The starting design is a 63-residue, three-helix minibinder set against a probable nicotinate-nucleotide adenylyltransferase from Candidatus Izimaplasma. Its first helix makes most of the contacts, with the other two touching the target on either side. Every structure and outcome here comes from computation, and no binding has been measured.

The target sequence is MKIVFGGAFNPVTNAHIEVYKYVISKMEADTFIFLPVSNAYTKSELVSNHHRKNMLELATKKYDSISICDLELEDSDYLGTYQSLIRLSDKYNCDIAFVVGADNLLMMRKWINIEGILSEFKIIVLGRNGIDINKVIKQDIILKKHINSFIIYKDFKLDISSTNFRETFNKELVNSEVFDYIVKNKLYRGE

The starting binder is QEEEEEEEDLTIEEQALFEQFQRQFGDFFGGMSKADLMKKAKNFFGDNPKLLEEFREILKELQ

Predicted complex (target, then binder):
């Protein structure tokens, strides 16, 4: 099984690394794949794909079971999570589980081909304060139909975010080499 | 009269924008307030009232 963690990583923070650590403490996987989204799409506020990939590499280099996947960075248009997971499943010929936070679950029911995702893949749902995961799943007819596709870990409680880093520039929220990279390349400082 | 208009199905293009917004701003590690999220949504979705109303409904479920 390979575990896929999609996100902007703008920048990658210590919280993203804690997701890796938490999930591998709960289940066995061959690889934990960071899947960054491209900034090539309309209205993107993300720093360049090259910078975000370099920061991911700096934050993850000491972990042998982590890989970074360029799949979406090489796409000319956003194709959706289903297409990314299908391509990864075909490439590796293995079971795939996709990581989401409980707040992502509120938006997931509107994803392109959500029923295809839930039919073919497992969804790892990590807890976030104030969200009743079981209630959210049960109140949606499509999510409820596929309730066995969800792997739920309610006790994850980490509030650090890329937005908080970008707003505060608190160096304790990111890997120290990532912080040095940000300063050296003058990222997030309103150029 | 159309009383249920905010529940209209999203087009593929609208769903793609919704997923992209989630990938950019909706990471579950976010400390962003509902007001800040709505400001980001208005900027990202522009003048698409269907997407904005859908997002408002999602924010009602957020604690």
């Amino acid at each position: 099984m390979k575990i896929v963690f999609g996100g902007a990583f703008n920048p990658v923070t210590n919280a993203h690394i804690e997701v890796y650590k938490y999930v591998i403490s709960k289940m066995e996987a061959d690889t934990f794949i960071f899947l960054p989204v491209s900034n090539a799409y309309t209205k993107s506020e993300l720093v360049s794909n090259h910078h975000r990939k370099n920061m991911l590499e700096l934050a993850t280099k000491k972990y042998d079971s982590i890989s970074i996947c360029d799949l979406e960075l090489e796409d000319s248009d956003y194709l959706g999570t289903y297409q990314s997971l299908i391509r990864l499943s075909d490439k590796y010929n293995c079971d795939i589980a996709f990581v989401v936070g409980a707040d992502n679950l509120l938006m997931m029911r509107k994803w392109i081909n959500i029923e295809g995702i839930l039919s073919e893949f497992k969804i790892i749902v990590l807890g976030r304060n104030g969200i009743d995961i079981n209630k959210v799943i049960k109140q949606d007819i499509i999510l409820k139909k596929h309730i066995n596709s969800f792997i739920i870990y309610k006790d994850f409680k980490l509030d650090i975010s890329s937005t908080n880093f970008r707003e505060t520039f608190n160096k304790e929220l990111v890997n120290s080499e990532v912080f040095d990279y940000i300063v050296k390349n003058k990222l997030y400082r309103g150029e | 009269q159309e009383e249920e208009e905010e529940e209209e199905d999203l087009t593929i293009e609208e769903q793609a924008l919704f997923e992209q917004f989630q990938r950019q701003f909706g990471d579950f590690f976010g400390g962003m307030s509902k007001a800040d999220l709505m400001k980001k949504a208005k900027n990202f979705f522009g003048d698409n009232p269907k997407l904005l109303e859908e997002f408002r409904e999602i924010l009602k479920e957020l604690q």

In the first helix, binder E19 hydrogen-bonds to target Y78 and T81, Q22 lies against target W111, and R23 forms a salt bridge with target E72. The third helix rests on target L106 and M107.

We begin with E to L at position 19, and the predicted effect is strongly negative. Glutamate hydrogen-bonds to target Y78 and T81 and to the backbone of T81 and I112. Leucine's side chain can make none of these bonds, and the model finds no reliable placement for the binder.

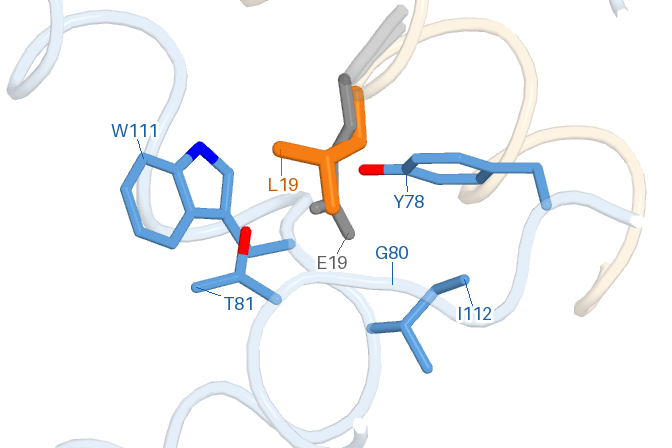
E to L at position 19 near target Y78, T81 and W111, with the old side chain gray, the new one orange and target residues blue. Each close-up shows one of several predicted models, with close polar atoms joined by dashes; a bond that most other predictions lack is treated as absent in the text.

Q to N at position 22 is predicted to improve binding. The shorter amide gives up a hydrogen bond to the backbone of target N104 but still touches N104, M107 and W111 and bonds to W111. Binder R23 gains contact with target F98 and W111, so the helix may be settling more snugly. This variant becomes the parent sequence.

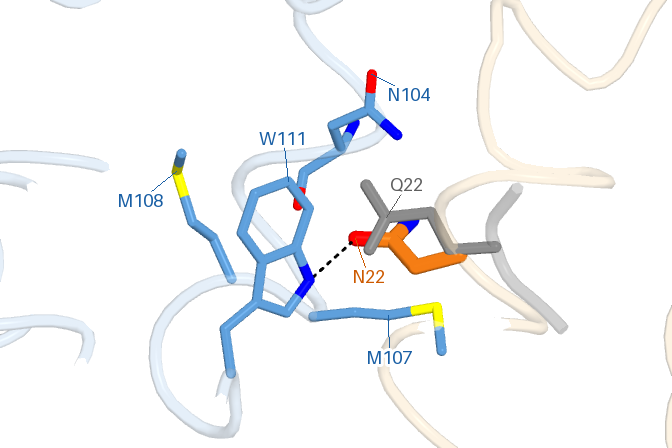
Q to N at position 22, with target N104, M107 and W111.

On this parent, E to Q at position 19 is predicted to be severely damaging. Glutamine has nearly the same shape and still bonds to target T81 and the I112 backbone, but the bonds to Y78 and the T81 backbone disappear. The site seems to want a charged group whose oxygens both accept hydrogen bonds.

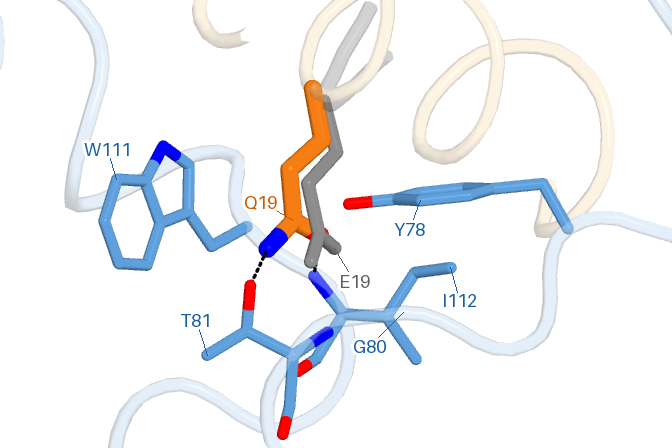
E to Q at position 19, with target Y78, T81 and I112.

A variant combining N to K at position 22 with K to D at position 40 is much less likely to bind, by the model. No dependable complex emerges. Lysine may be too long for the space beside target W111, and aspartate cannot keep the second helix's salt bridge to target E45. Either could be responsible.

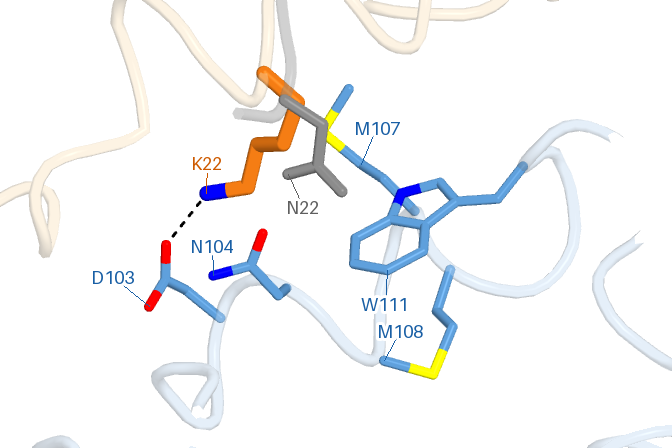
N to K at position 22, with target N104, M107 and W111.

D to Q at position 27, together with F to L at position 55, is predicted to be tolerated. Position 27 trades a hydrogen bond to target H16 for one to the G6 backbone, while leucine in the third helix touches target M107 as phenylalanine did. With no net gain, the parent sequence stands.

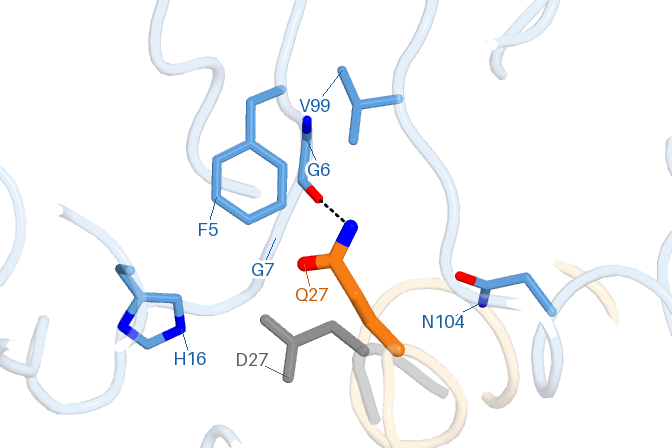
D to Q at position 27, with target F5, G6 and H16.

With E to D at position 19 and F to D at position 28, predicted binding is about unchanged. Binder D19 keeps the bonds to target Y78 and T81, consistent with a need for a carboxylate. Position 28 leaves target V19, G101 and R128 to bond with T163 and form a salt bridge with R166. Those gains could mask a cost of the shorter acid. Neither replacement is kept.

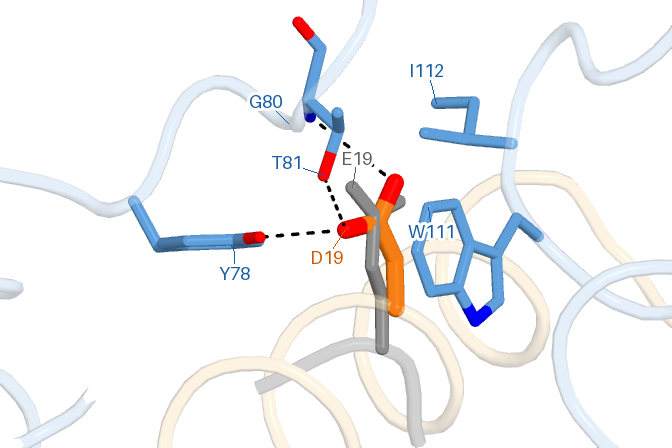
E to D at position 19, with target Y78, T81 and W111.

Taken alone, F to V at position 28 is predicted to be neutral. Valine loses the ring's contacts and only grazes target T163, which suggests that those contacts contribute little.

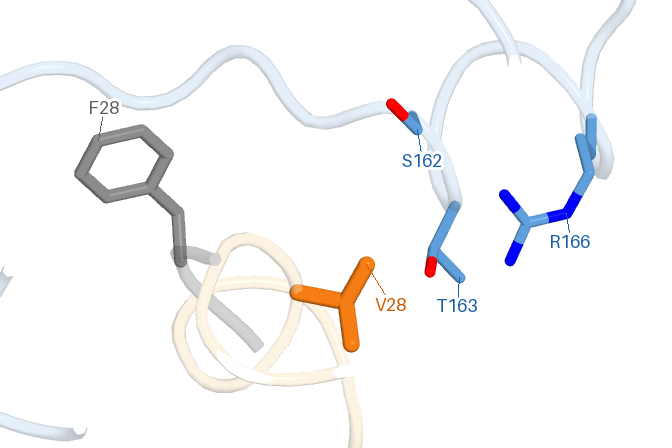
F to V at position 28, with the old binder laid onto the new pose near target S162, T163 and R166.

Pairing E to N at position 19 with M to L at position 32 is predicted to impair binding greatly. Asparagine bonds to target Y78 but loses T81 and I112, while leucine, in a binder loop, sits more firmly against target T163. The missing carboxylate is the likelier cause, though this variant does not isolate it.

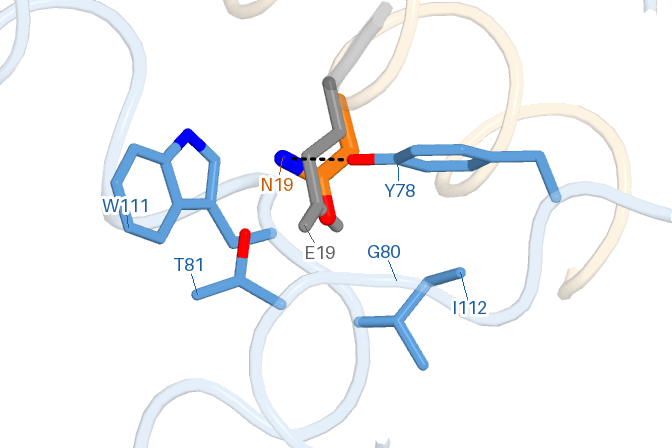
E to N at position 19, with target Y78, T81 and I112.

G to R at position 26 leaves the prediction essentially level. Like glycine, arginine only brushes target D103 and N104, and it forms no salt bridge despite the nearby acid.

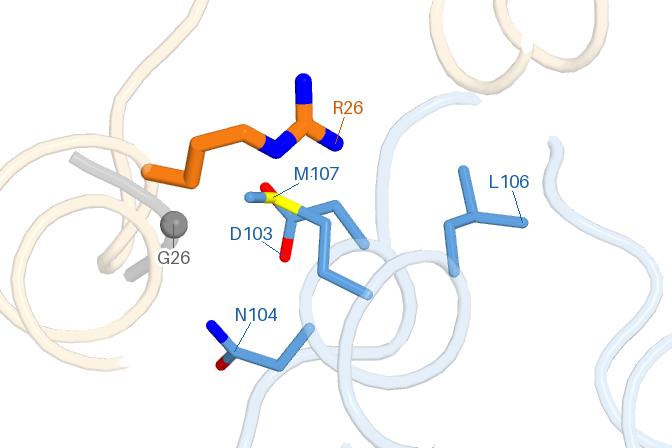
G to R at position 26, with target D103 and N104.

The variant with E to Q at position 19 and N to S at position 22 is inferior by the score. Glutamine again lacks the bond to target Y78, while serine hydrogen-bonds to target N104 and W111. The drop is smaller than with glutamine alone, so a small polar residue at 22 may offset part of the loss.

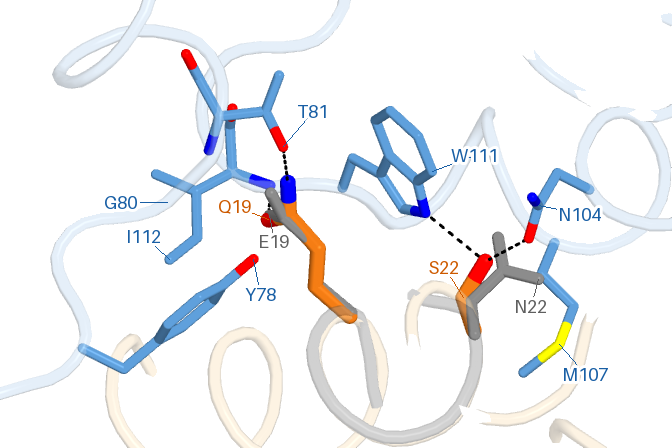
E to Q at position 19 and N to S at position 22, with target Y78, T81, N104 and W111.

For R to K at position 23 plus E to R at position 54, the predicted effect is negative. Lysine preserves the salt bridge to target E72 and the bonds to Y78 and T81, but loses arginine's contact with F98 and W111. Meanwhile, binder R54 puts a positive charge near target K110. Lost packing, repulsion or both could explain the decline.

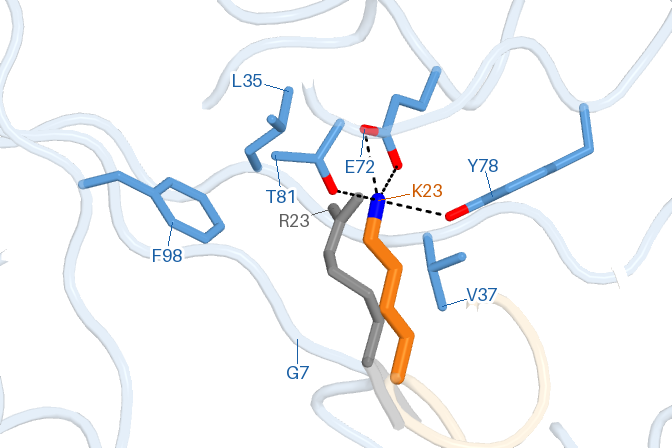
R to K at position 23, with target V37, E72 and F98.

E to S at position 19 is predicted to be very damaging. Serine retains a bond to the backbone of target I112, but those to Y78 and T81 are gone. A short, neutral hydroxyl appears unable to stand in for the acid.

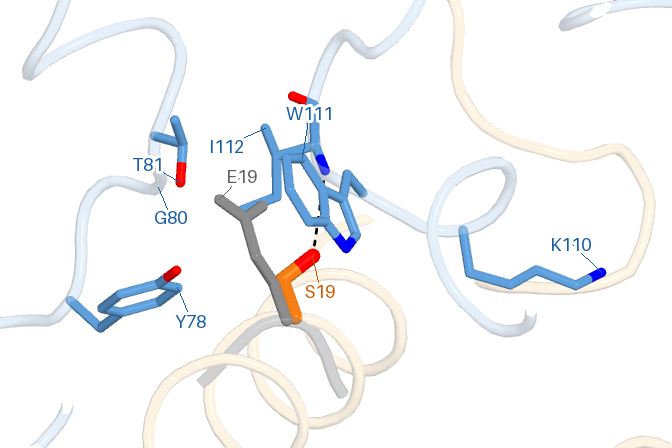
E to S at position 19, with target Y78, T81 and I112.

F to L at position 28 with G to Q at position 46 makes little predicted difference. Leucine keeps only the contact with target G101, and glutamine, in a binder loop, just skims target K43. Again, the ring at 28 looks dispensable.

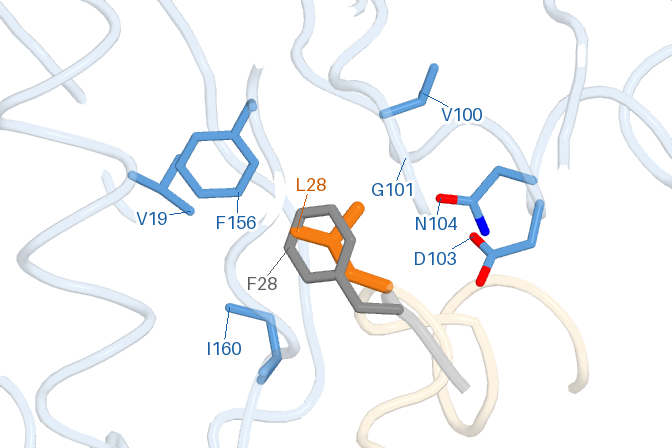
F to L at position 28, with target V19 and G101.

F to L at position 29 is predicted to be tolerated, without a gain. This loop residue still touches target D103, although its backbone hydrogen bond there is lost. The parent sequence still carries only the asparagine replacement.

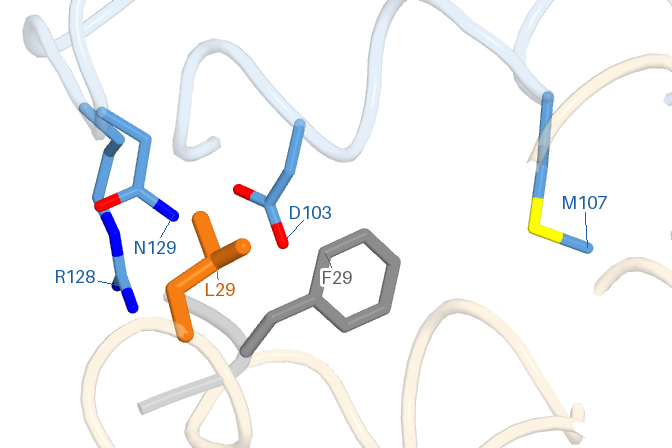
F to L at position 29, with target D103 and M107.

F to W at position 18 is predicted to be advantageous. Both rings lie against target M107 and K110, but tryptophan adds a hydrogen bond to the M107 backbone. Its indole NH, which phenylalanine lacks, plausibly supplies the gain while preserving the nonpolar contact. W18 joins the parent sequence.

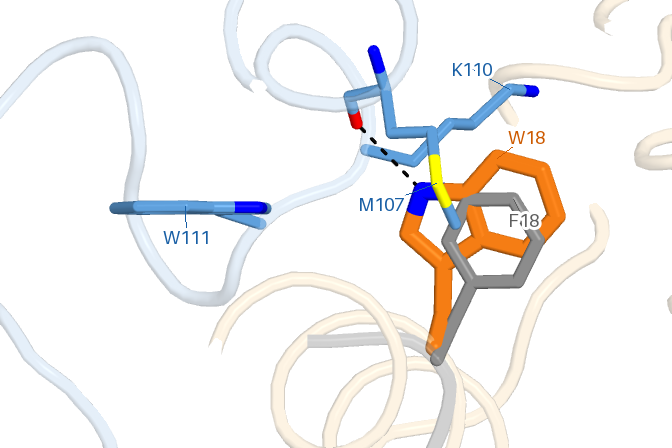
F to W at position 18, with target M107, K110 and W111.

Q to H at position 20, along with G to V at position 31, is superior by the score. Glutamine lay against target Y41 and Y78; histidine keeps Y78, reaches V37 and bonds to the S38 backbone. Binder R23 also gains a bond to the backbone of target L35. Valine makes no lasting target contact, though it might stiffen its loop, so the credit cannot be assigned. Both replacements are carried forward.

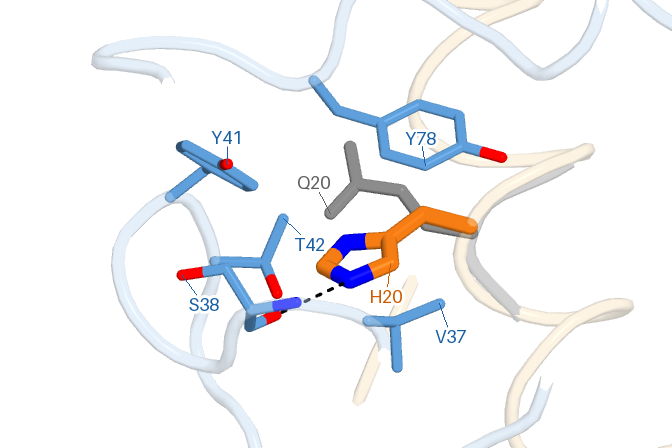
Q to H at position 20, with target V37, S38, Y41 and Y78.

I to R at position 12 with F to G at position 29 is predicted to be neutral. Arginine makes fuller contact with target I112, while glycine gives up contact with target D103 and L106. The effects may cancel, or both may be small, and the parent sequence is retained.

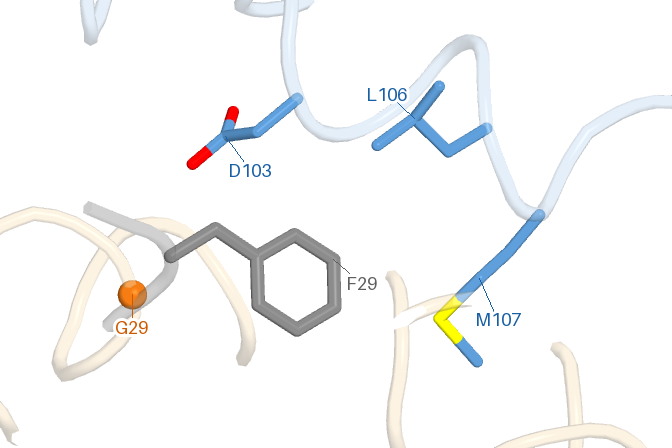
F to G at position 29, with target D103, L106 and M107.

The best design therefore carries W18, H20, N22 and V31. It is far more likely to bind than the starting design, by the model, and its interface is predicted with confidence.

Its sequence is QEEEEEEEDLTIEEQALWEHFNRQFGDFFGVMSKADLMKKAKNFFGDNPKLLEEFREILKELQ

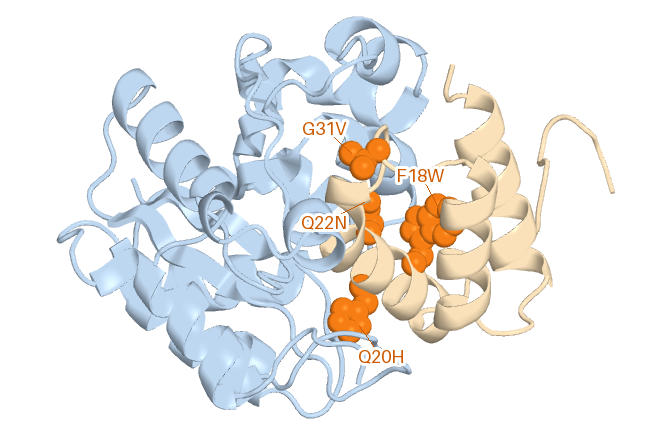
The final complex, with the target pale blue, the binder pale orange and side chains that differ from the start as orange spheres.

For this target, the predictions favor an interface carried by the first helix. Above all, they favor a carboxylate at binder position 19, facing target Y78 and T81: glutamate, or possibly aspartate. Position 18 suits a large ring that can donate a hydrogen bond to the backbone of target M107, and position 22 suits a short polar side chain beside target W111. On evidence from paired replacements, they also favor arginine at 23, reaching target E72 and F98, and histidine at 20 with valine at 31. Positions 26 to 29 appear permissive.

The main thing to avoid is a neutral residue at 19, however similar its shape. The predictions also caution against lysine at 22 combined with an acid at 40 near target E45, and against lysine at 23 combined with a positive charge at 54 near target K110.